Engineer: How does a binder hold a site where acidic side chains, which are costly to strip of water, lie among lysines and nonpolar patches? The target is a HicB family antitoxin from a type II toxin-antitoxin system of Nitrososphaerota, and the binder is a nanobody.

The target sequence: MQPSTVSKKTYQVILDKDENGMIFARCDELHANAEGKTEAEAKNNIKEAIELMVDHLNKDKSFSLKFVHKY

The starting nanobody: EVQLVESGGGVVQPGGSLRLSCAASGFALSDDQMYWYRQAAGIERELIARISSTGRTNYVDSVKGRFTISRDNSENTMYLQMNSLRAEDTGLYYCAKYSDDEEFEISRIWGQGTLVTVSS

Co-folded model of the target and the binder:
């Protein structure tokens, strides 16, 4: 029997900021995008978008997010 | 502790209506994206409706126009109004949310389910 490997998926989320201070979040693997006036808002919005996509693709799967800041 | 308790299931004739409730505790329901799923015998649970933290709603095609998701923040309760019920709507109905465990593990939290039977 093979030993168990990590069973949960990690999605990379790129966080970027424009000249007006708006925070943009994107997950290229899932083609998900979101924005927020604060980092916390953008993170919540992208999490909600990813939840819906993950449910569509991989029912009952747990996951985690890895945030990569460009600012 | 986060808990979700569904109620309102029962037996109804085709064309009938039911309203399901999902009573939430341990968090403010208005702060989270919430979901309704159903499971018919021999089939995997399927997502049927969601409401975002800002109130945006989505439905699968098979229930669109017949089912309406809503919530009452004062009662910390989500609802699923089901109209024009069909035999194919028979199953266990679950409410759910994803956990808020930050960046380490996000997974679904389920209620116990409430049974809806649509039969003559």
């Amino acid at each position: 029997m093979q030993p168990s490997t990590v069973s949960k998926k990690t999605y990379q989320v790129i966080l970027d900021k424009d000249e007006n201070g708006m925070i943009f979040a994107r997950c290229d693997e899932l083609h998900a995008n979101a924005e927020g006036k604060t980092e916390a808002e953008a993170k919540n919005n992208i999490k909600e978008a990813i939840e819906l996509m993950v449910d569509h693709l991989n029912k009952d799967k747990s996951f985690s997010l890895k945030f990569v800041h460009k600012y | 502790e986060v808990q979700l308790v569904e109620s309102g299931g029962g037996v109804v004739q085709p064309g009938g209506s039911l309203r399901l409730s999902c009573a939430a505790s341990g968090f403010a329901l208005s702060d989270d994206q919430m979901y309704w799923y159903r499971q018919a015998a021999g089939i995997e649970r399927e997502l049927i409706a969601r409401i975002s933290s800002t109130g945006r709603t989505n439905y699968v095609d098979s229930v669109k126009g017949r089912f309406t998701i809503s919530r009452d923040n004062s009662e910390n309760t989500m609802y699923l109004q089901m109209n024009s019920l069909r035999a194919e709507d028979t199953g266990l109905y679950y409410c759910a949310k994803y956990s808020d465990d930050e960046e380490f593990e996000i997974s679904r939290i389920w209620g116990q389910g409430t049974l809806v039977t649509v039969s003559s």

Analyst: Every structure and binding effect discussed here is computed, not measured. The target offers a helix bearing Lys47, Glu48, Glu51, Leu52 and Asp55, then a loop leading into a strand from Phe63 to Leu65. Numbering runs sequentially along each chain, without an antibody scheme.

Engineer: Is it true that Phe104Gly, in the binder's CDR3, would leave binding unaffected?

Analyst: No, predicted binding rises. The backbone of Phe104 hydrogen-bonds to target Lys8, whereas that of Gly104 bonds to Ser64 on the target strand. Glycine's flexibility may let the loop settle against the strand, outweighing a lost backbone bond from binder Ser99 to target Lys47. This mutant becomes the current lead.

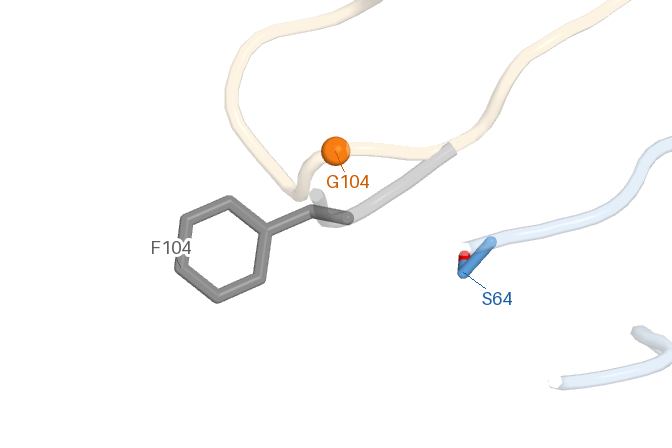
Phe104Gly beside target Ser64, with the old side chain gray, the new one orange and target residues blue. In every panel, a dashed line is a polar contact in that particular model; the text counts only contacts that most of the models share.

Engineer: What's the verdict on Tyr98Trp, also in CDR3?

Analyst: Unfavourable, with much weaker predicted binding. Tyr98 rests against target Glu51 and Phe63. Tryptophan keeps both and reaches Lys47, but the nanobody shifts, separating binder Ser53 from target Asn44 and binder Glu105 from target Lys8. The larger ring probably fits poorly among its present neighbours.

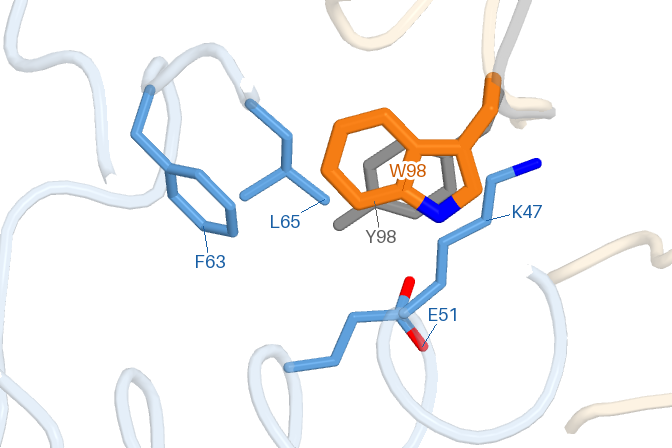
Tyr98Trp with target Lys47, Glu51, Phe63 and Leu65, the old binder overlaid on the new pose.

Engineer: If the Ile106Gln mutant were made, would it lose grip on the target?

Analyst: Yes, its predicted grip loosens sharply. In CDR3, Ile106 nestles against target Lys47, Phe63 and Leu65, and its backbone hydrogen-bonds to that of Phe63. With glutamine, no reliable bound arrangement emerges. A polar amide seems ill suited to this largely nonpolar patch.

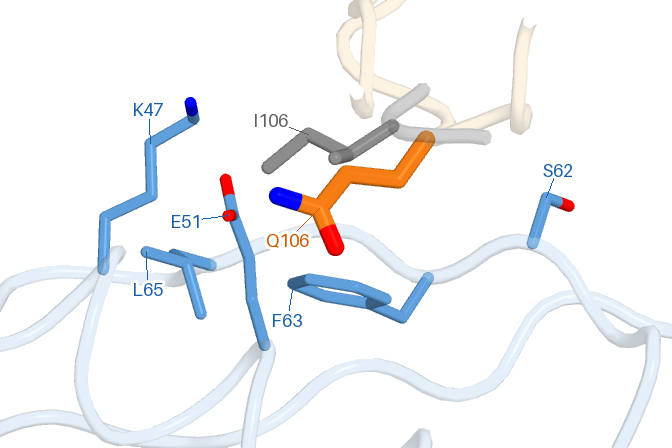
Ile106Gln overlaid on the earlier pose, with target Lys47, Phe63 and Leu65.

Engineer: Suppose Ser53Val/Ser107Gly is introduced. What happens to binding?

Analyst: Predicted binding decreases greatly. Ser53 in CDR2 hydrogen-bonds to target Asn44 and Glu48, while Ser107 in CDR3 lies against target Ser62. The mutant cannot be placed with confidence. Valine lacks a hydroxyl and glycine lacks a side chain, so either mutation, or both, could be responsible.

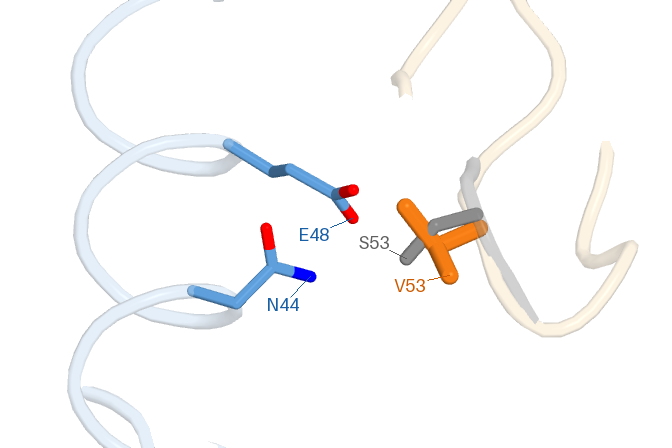
Ser53Val overlaid on the earlier pose, with target Asn44 and Glu48.

Engineer: How would you characterise the impact of Tyr98Phe on the bound state?

Analyst: The modelled bound state is essentially unaltered. Phenylalanine meets target Glu51 and Phe63 just as tyrosine does, suggesting that the ring matters more than the hydroxyl. The current lead keeps tyrosine.

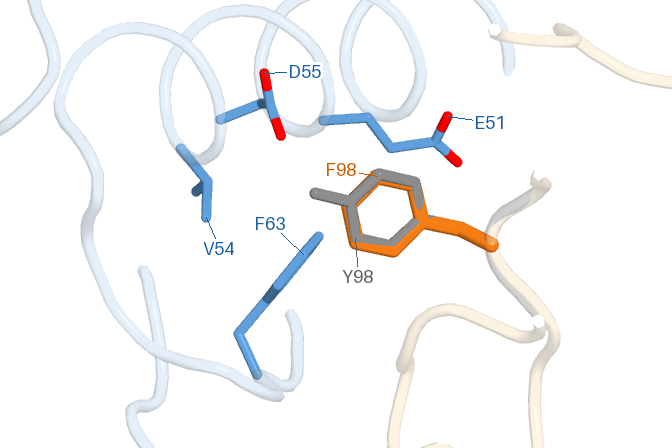
Tyr98Phe with target Glu51, Val54, Asp55 and Phe63.

Engineer: Does Gln33Arg, in CDR1, make this a weaker binder?

Analyst: No, predicted binding is about the same. Gln33 hydrogen-bonds to target Glu51 and the backbone of Glu48. Arginine instead forms a salt bridge with Glu51, bonds to Asn44 and lies along Lys47 and Glu48. Binder Arg50 gains a salt bridge to target Glu48, but binder Ser53 loses its bonds there, and binder Leu47 leaves target Asp55. Gains and losses apparently cancel, and glutamine stays.

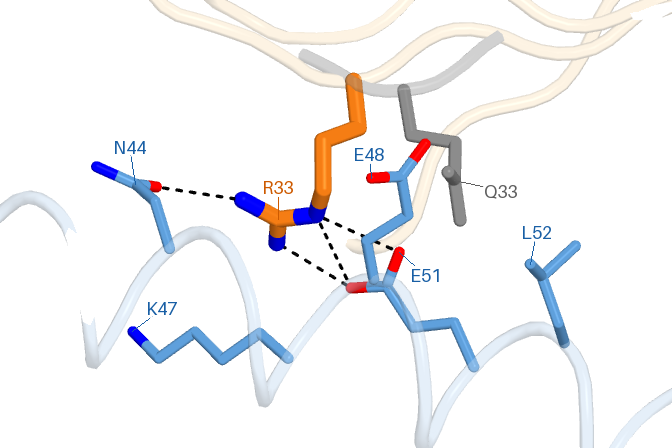
Gln33Arg with target Asn44, Lys47, Glu48 and Glu51.

Engineer: Is it true that Ile106Trp would leave binding unaffected?

Analyst: No, predicted binding drops steeply. Isoleucine's fit against target Lys47, Phe63 and Leu65 gives way to an uncertain placement of the whole nanobody. Taken with glutamine, this suggests that the patch selects for size and shape as well as nonpolar character.

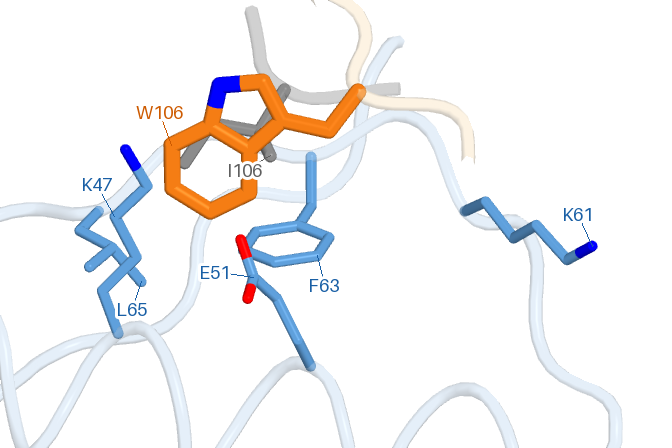
Ile106Trp with target Lys47, Glu51, Phe63 and Leu65.

Engineer: What's the verdict on Asp31Ser, in CDR1?

Analyst: Neutral, with predicted binding essentially unchanged. Asp31 only grazes target Asn44, and serine makes no lasting contact, so there seems little to gain or lose. The mutation is not carried forward.

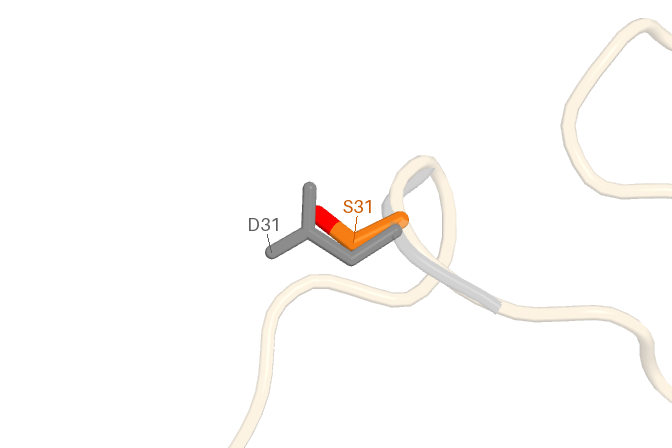
Asp31Ser, with no target residue near enough to be drawn.

Engineer: Would the Arg50Lys mutant, altered in CDR2, lose grip?

Analyst: Yes, its grip is expected to loosen. Arg50 leans on target Leu52, which lysine hardly reaches. Both are positive, so the difference probably lies in arginine's length and broad, flat guanidinium group.

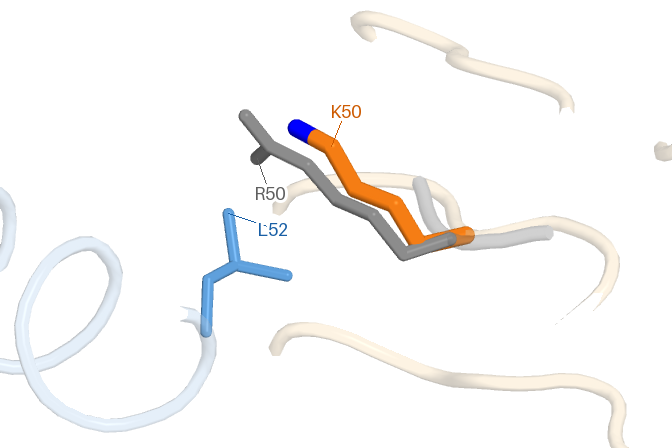
Arg50Lys with target Leu52.

Engineer: What happens to binding with Tyr35Leu, in CDR1?

Analyst: Computed binding falls a long way. Tyr35 hydrogen-bonds to target Glu51, and the leucine mutant finds no convincing pose. Leucine removes both the hydroxyl and the ring, apparently with nothing in this design to compensate.

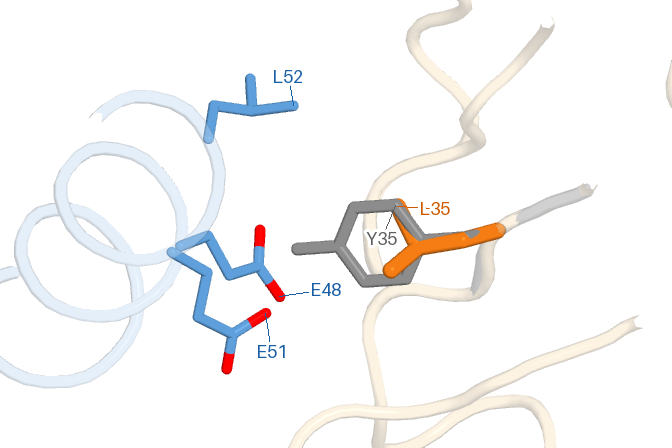
Tyr35Leu overlaid on the earlier pose, with target Glu48, Glu51 and Leu52.

Engineer: How does Arg108Gly, in CDR3, affect the bound state?

Analyst: It is strongly destabilised in the prediction. Arg108 forms a salt bridge with target Asp55 and a hydrogen bond to the backbone of target Lys59. Glycine has no side chain for either, and the docking becomes unreliable. Losing that charge pair is a likely cause, perhaps along with a floppier loop.

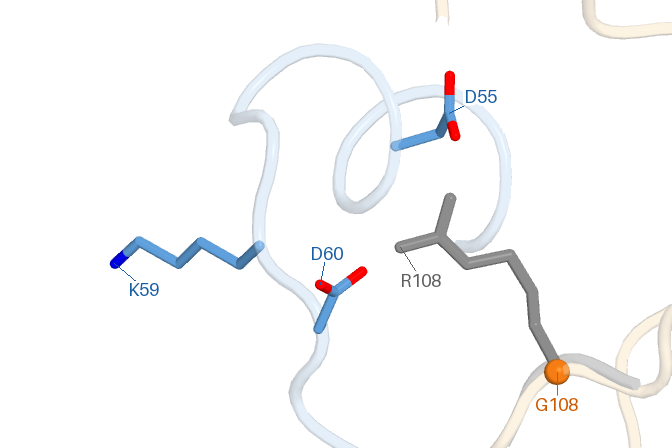
Arg108Gly overlaid on the earlier pose, with target Asp55, Lys59 and Asp60.

Engineer: Does Arg56Tyr/Asp100Ile make the nanobody a weaker binder?

Analyst: Yes, it is predicted to be far weaker. Arg56 in CDR2 has no persistent target contact, while Asp100 in CDR3 forms a salt bridge with target Lys47. The mutant has no dependable pose. Losing the bridge is a plausible explanation, but the two mutations cannot be judged separately.

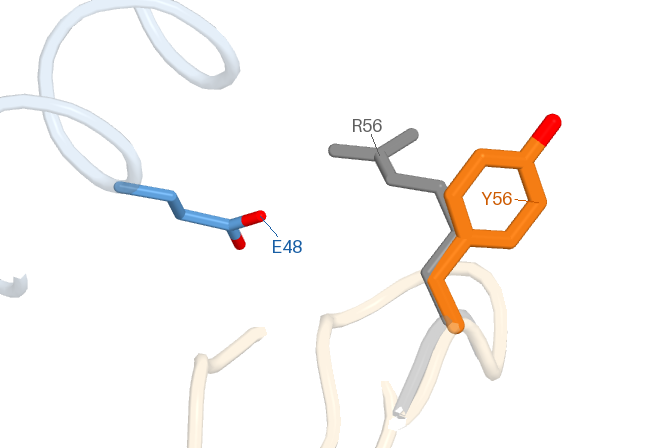
Arg56Tyr overlaid on the earlier pose, with target Glu48.

Engineer: Is it true that Arg50Asp would leave binding as it is?

Analyst: No, computed binding drops heavily. Arginine's contact with target Leu52 gives way to a poorly defined complex. Aspartate is much shorter and brings negative charge toward an acidic helix, which may explain why it fares worse than lysine.

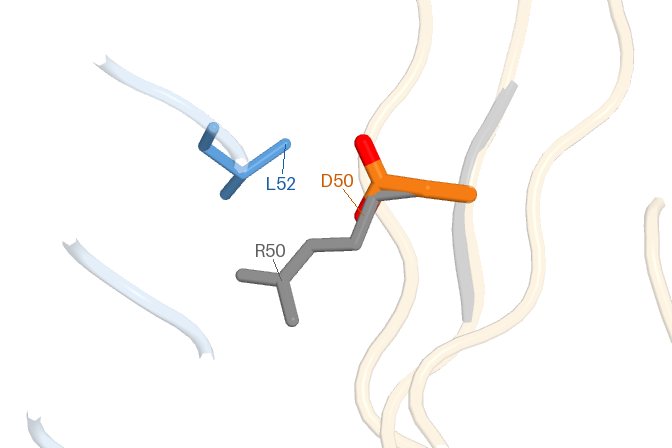
Arg50Asp overlaid on the earlier pose, with target Leu52.

Engineer: What's the verdict on Tyr35His?

Analyst: Unfavourable, with weaker predicted binding. Histidine hydrogen-bonds to target Asp55 in place of tyrosine's bond to Glu51. Binder Tyr98 also gains packing and a hydrogen bond with Asp55, while binder Leu47 loses touch with it. The new contacts apparently do not repay the lost ones, and the current lead still carries only Phe104Gly.

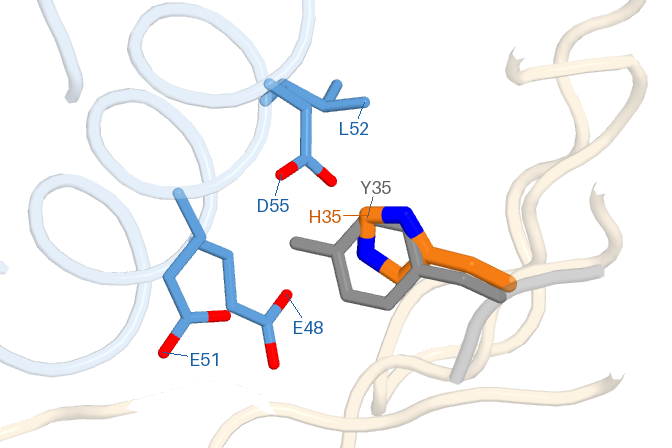
Tyr35His with target Glu48, Glu51, Leu52 and Asp55.

Engineer: If the Glu105Val mutant were made, would it lose grip?

Analyst: No, its predicted grip tightens. In CDR3, Glu105 touches target Lys8 and Ser62 and hydrogen-bonds to the latter. Valine keeps only the Lys8 contact, so the contacts don't explain the gain. It may favour an extended backbone, or help by removing negative charge near an acidic site. This becomes the current lead.

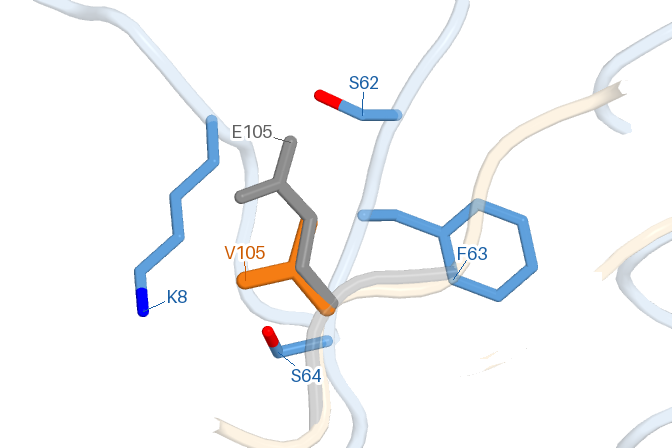
Glu105Val with target Lys8, Ser62, Phe63 and Ser64.

Engineer: Suppose Tyr35Met/Tyr98Trp is introduced. What happens to binding?

Analyst: Predicted binding increases. Met35 gives up tyrosine's hydrogen bond to target Glu51 and only brushes Glu51, Leu52 and Asp55. Trp98 keeps the old ring's contacts with target Glu51 and Phe63, spreads onto Val54, Asp55 and Lys61, and hydrogen-bonds to Asp55.

Tryptophan fares badly with Tyr35 in the earlier lead, so flexible methionine may make room for it. That is an inference, since methionine is never tried alone and Val105 is now present too. The pair enters the current lead together.

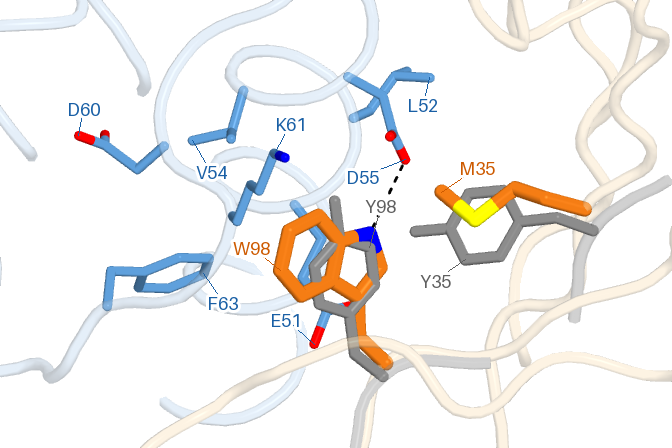
Tyr35Met/Tyr98Trp with target Glu51, Leu52, Val54, Asp55, Lys61 and Phe63.

Engineer: How would you characterise the impact of Met35Tyr/Ile106Phe?

Analyst: The modelled bound state is destabilised. Tyr35 regains its bond to target Glu51, and Phe106 retains isoleucine's contacts with target Lys47, Phe63 and Leu65, including the backbone bond. However, binder Trp98 and Leu47 both lose contact with target Asp55. That fits the idea that Tyr35 and Trp98 compete for space, though phenylalanine's bulk could also contribute. Neither mutation is kept.

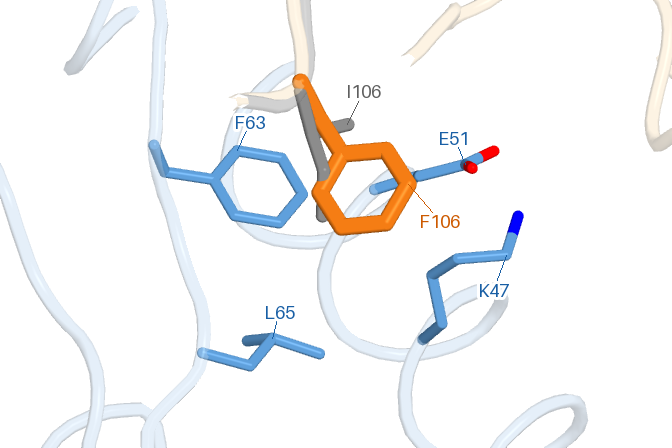
Ile106Phe with target Lys47, Glu51, Phe63 and Leu65.

Engineer: Which design comes out best overall?

Analyst: Tyr35Met/Tyr98Trp/Phe104Gly/Glu105Val, which is predicted to bind far better than the starting nanobody and has a confidently modelled interface.

Its sequence: EVQLVESGGGVVQPGGSLRLSCAASGFALSDDQMMWYRQAAGIERELIARISSTGRTNYVDSVKGRFTISRDNSENTMYLQMNSLRAEDTGLYYCAKWSDDEEGVISRIWGQGTLVTVSS

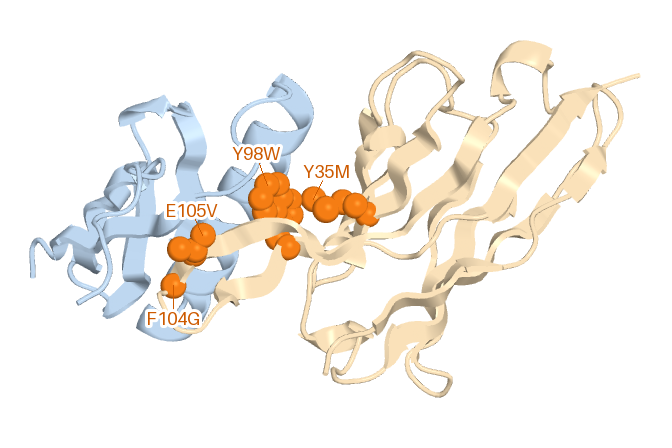
The whole final complex, with the target pale blue, the binder pale orange and side chains that differ from the start as orange spheres.

Engineer: So what does this target want from a binder?

Analyst: The predictions favour close nonpolar packing around the target's Phe63 and polar partners along its helix. At the strand, that means a compact hydrophobic side chain at binder position 106, where isoleucine does best, preceded by flexible Gly104 and uncharged Val105. Position 98 suits an aromatic ring spanning helix and strand, with tryptophan favoured when paired with Met35.

Along the helix, binder Arg108 supplies a positive charge for target Asp55, and binder Asp100 a negative one for target Lys47. The binder's long Arg50 reaches target Leu52, its Gln33 and Ser53 hydrogen-bond around target Glu48, and its framework Tyr37 and Leu47 meet target Asp55.

The predictions disfavour glutamine or tryptophan at binder position 106, shorter or acidic replacements at 50, glycine at 108, and leucine or histidine at 35 alongside Tyr98. The double mutants that remove Ser53 or Asp100 also warrant caution. Positions 35 and 98 are best chosen together, avoiding Tyr35 with Trp98.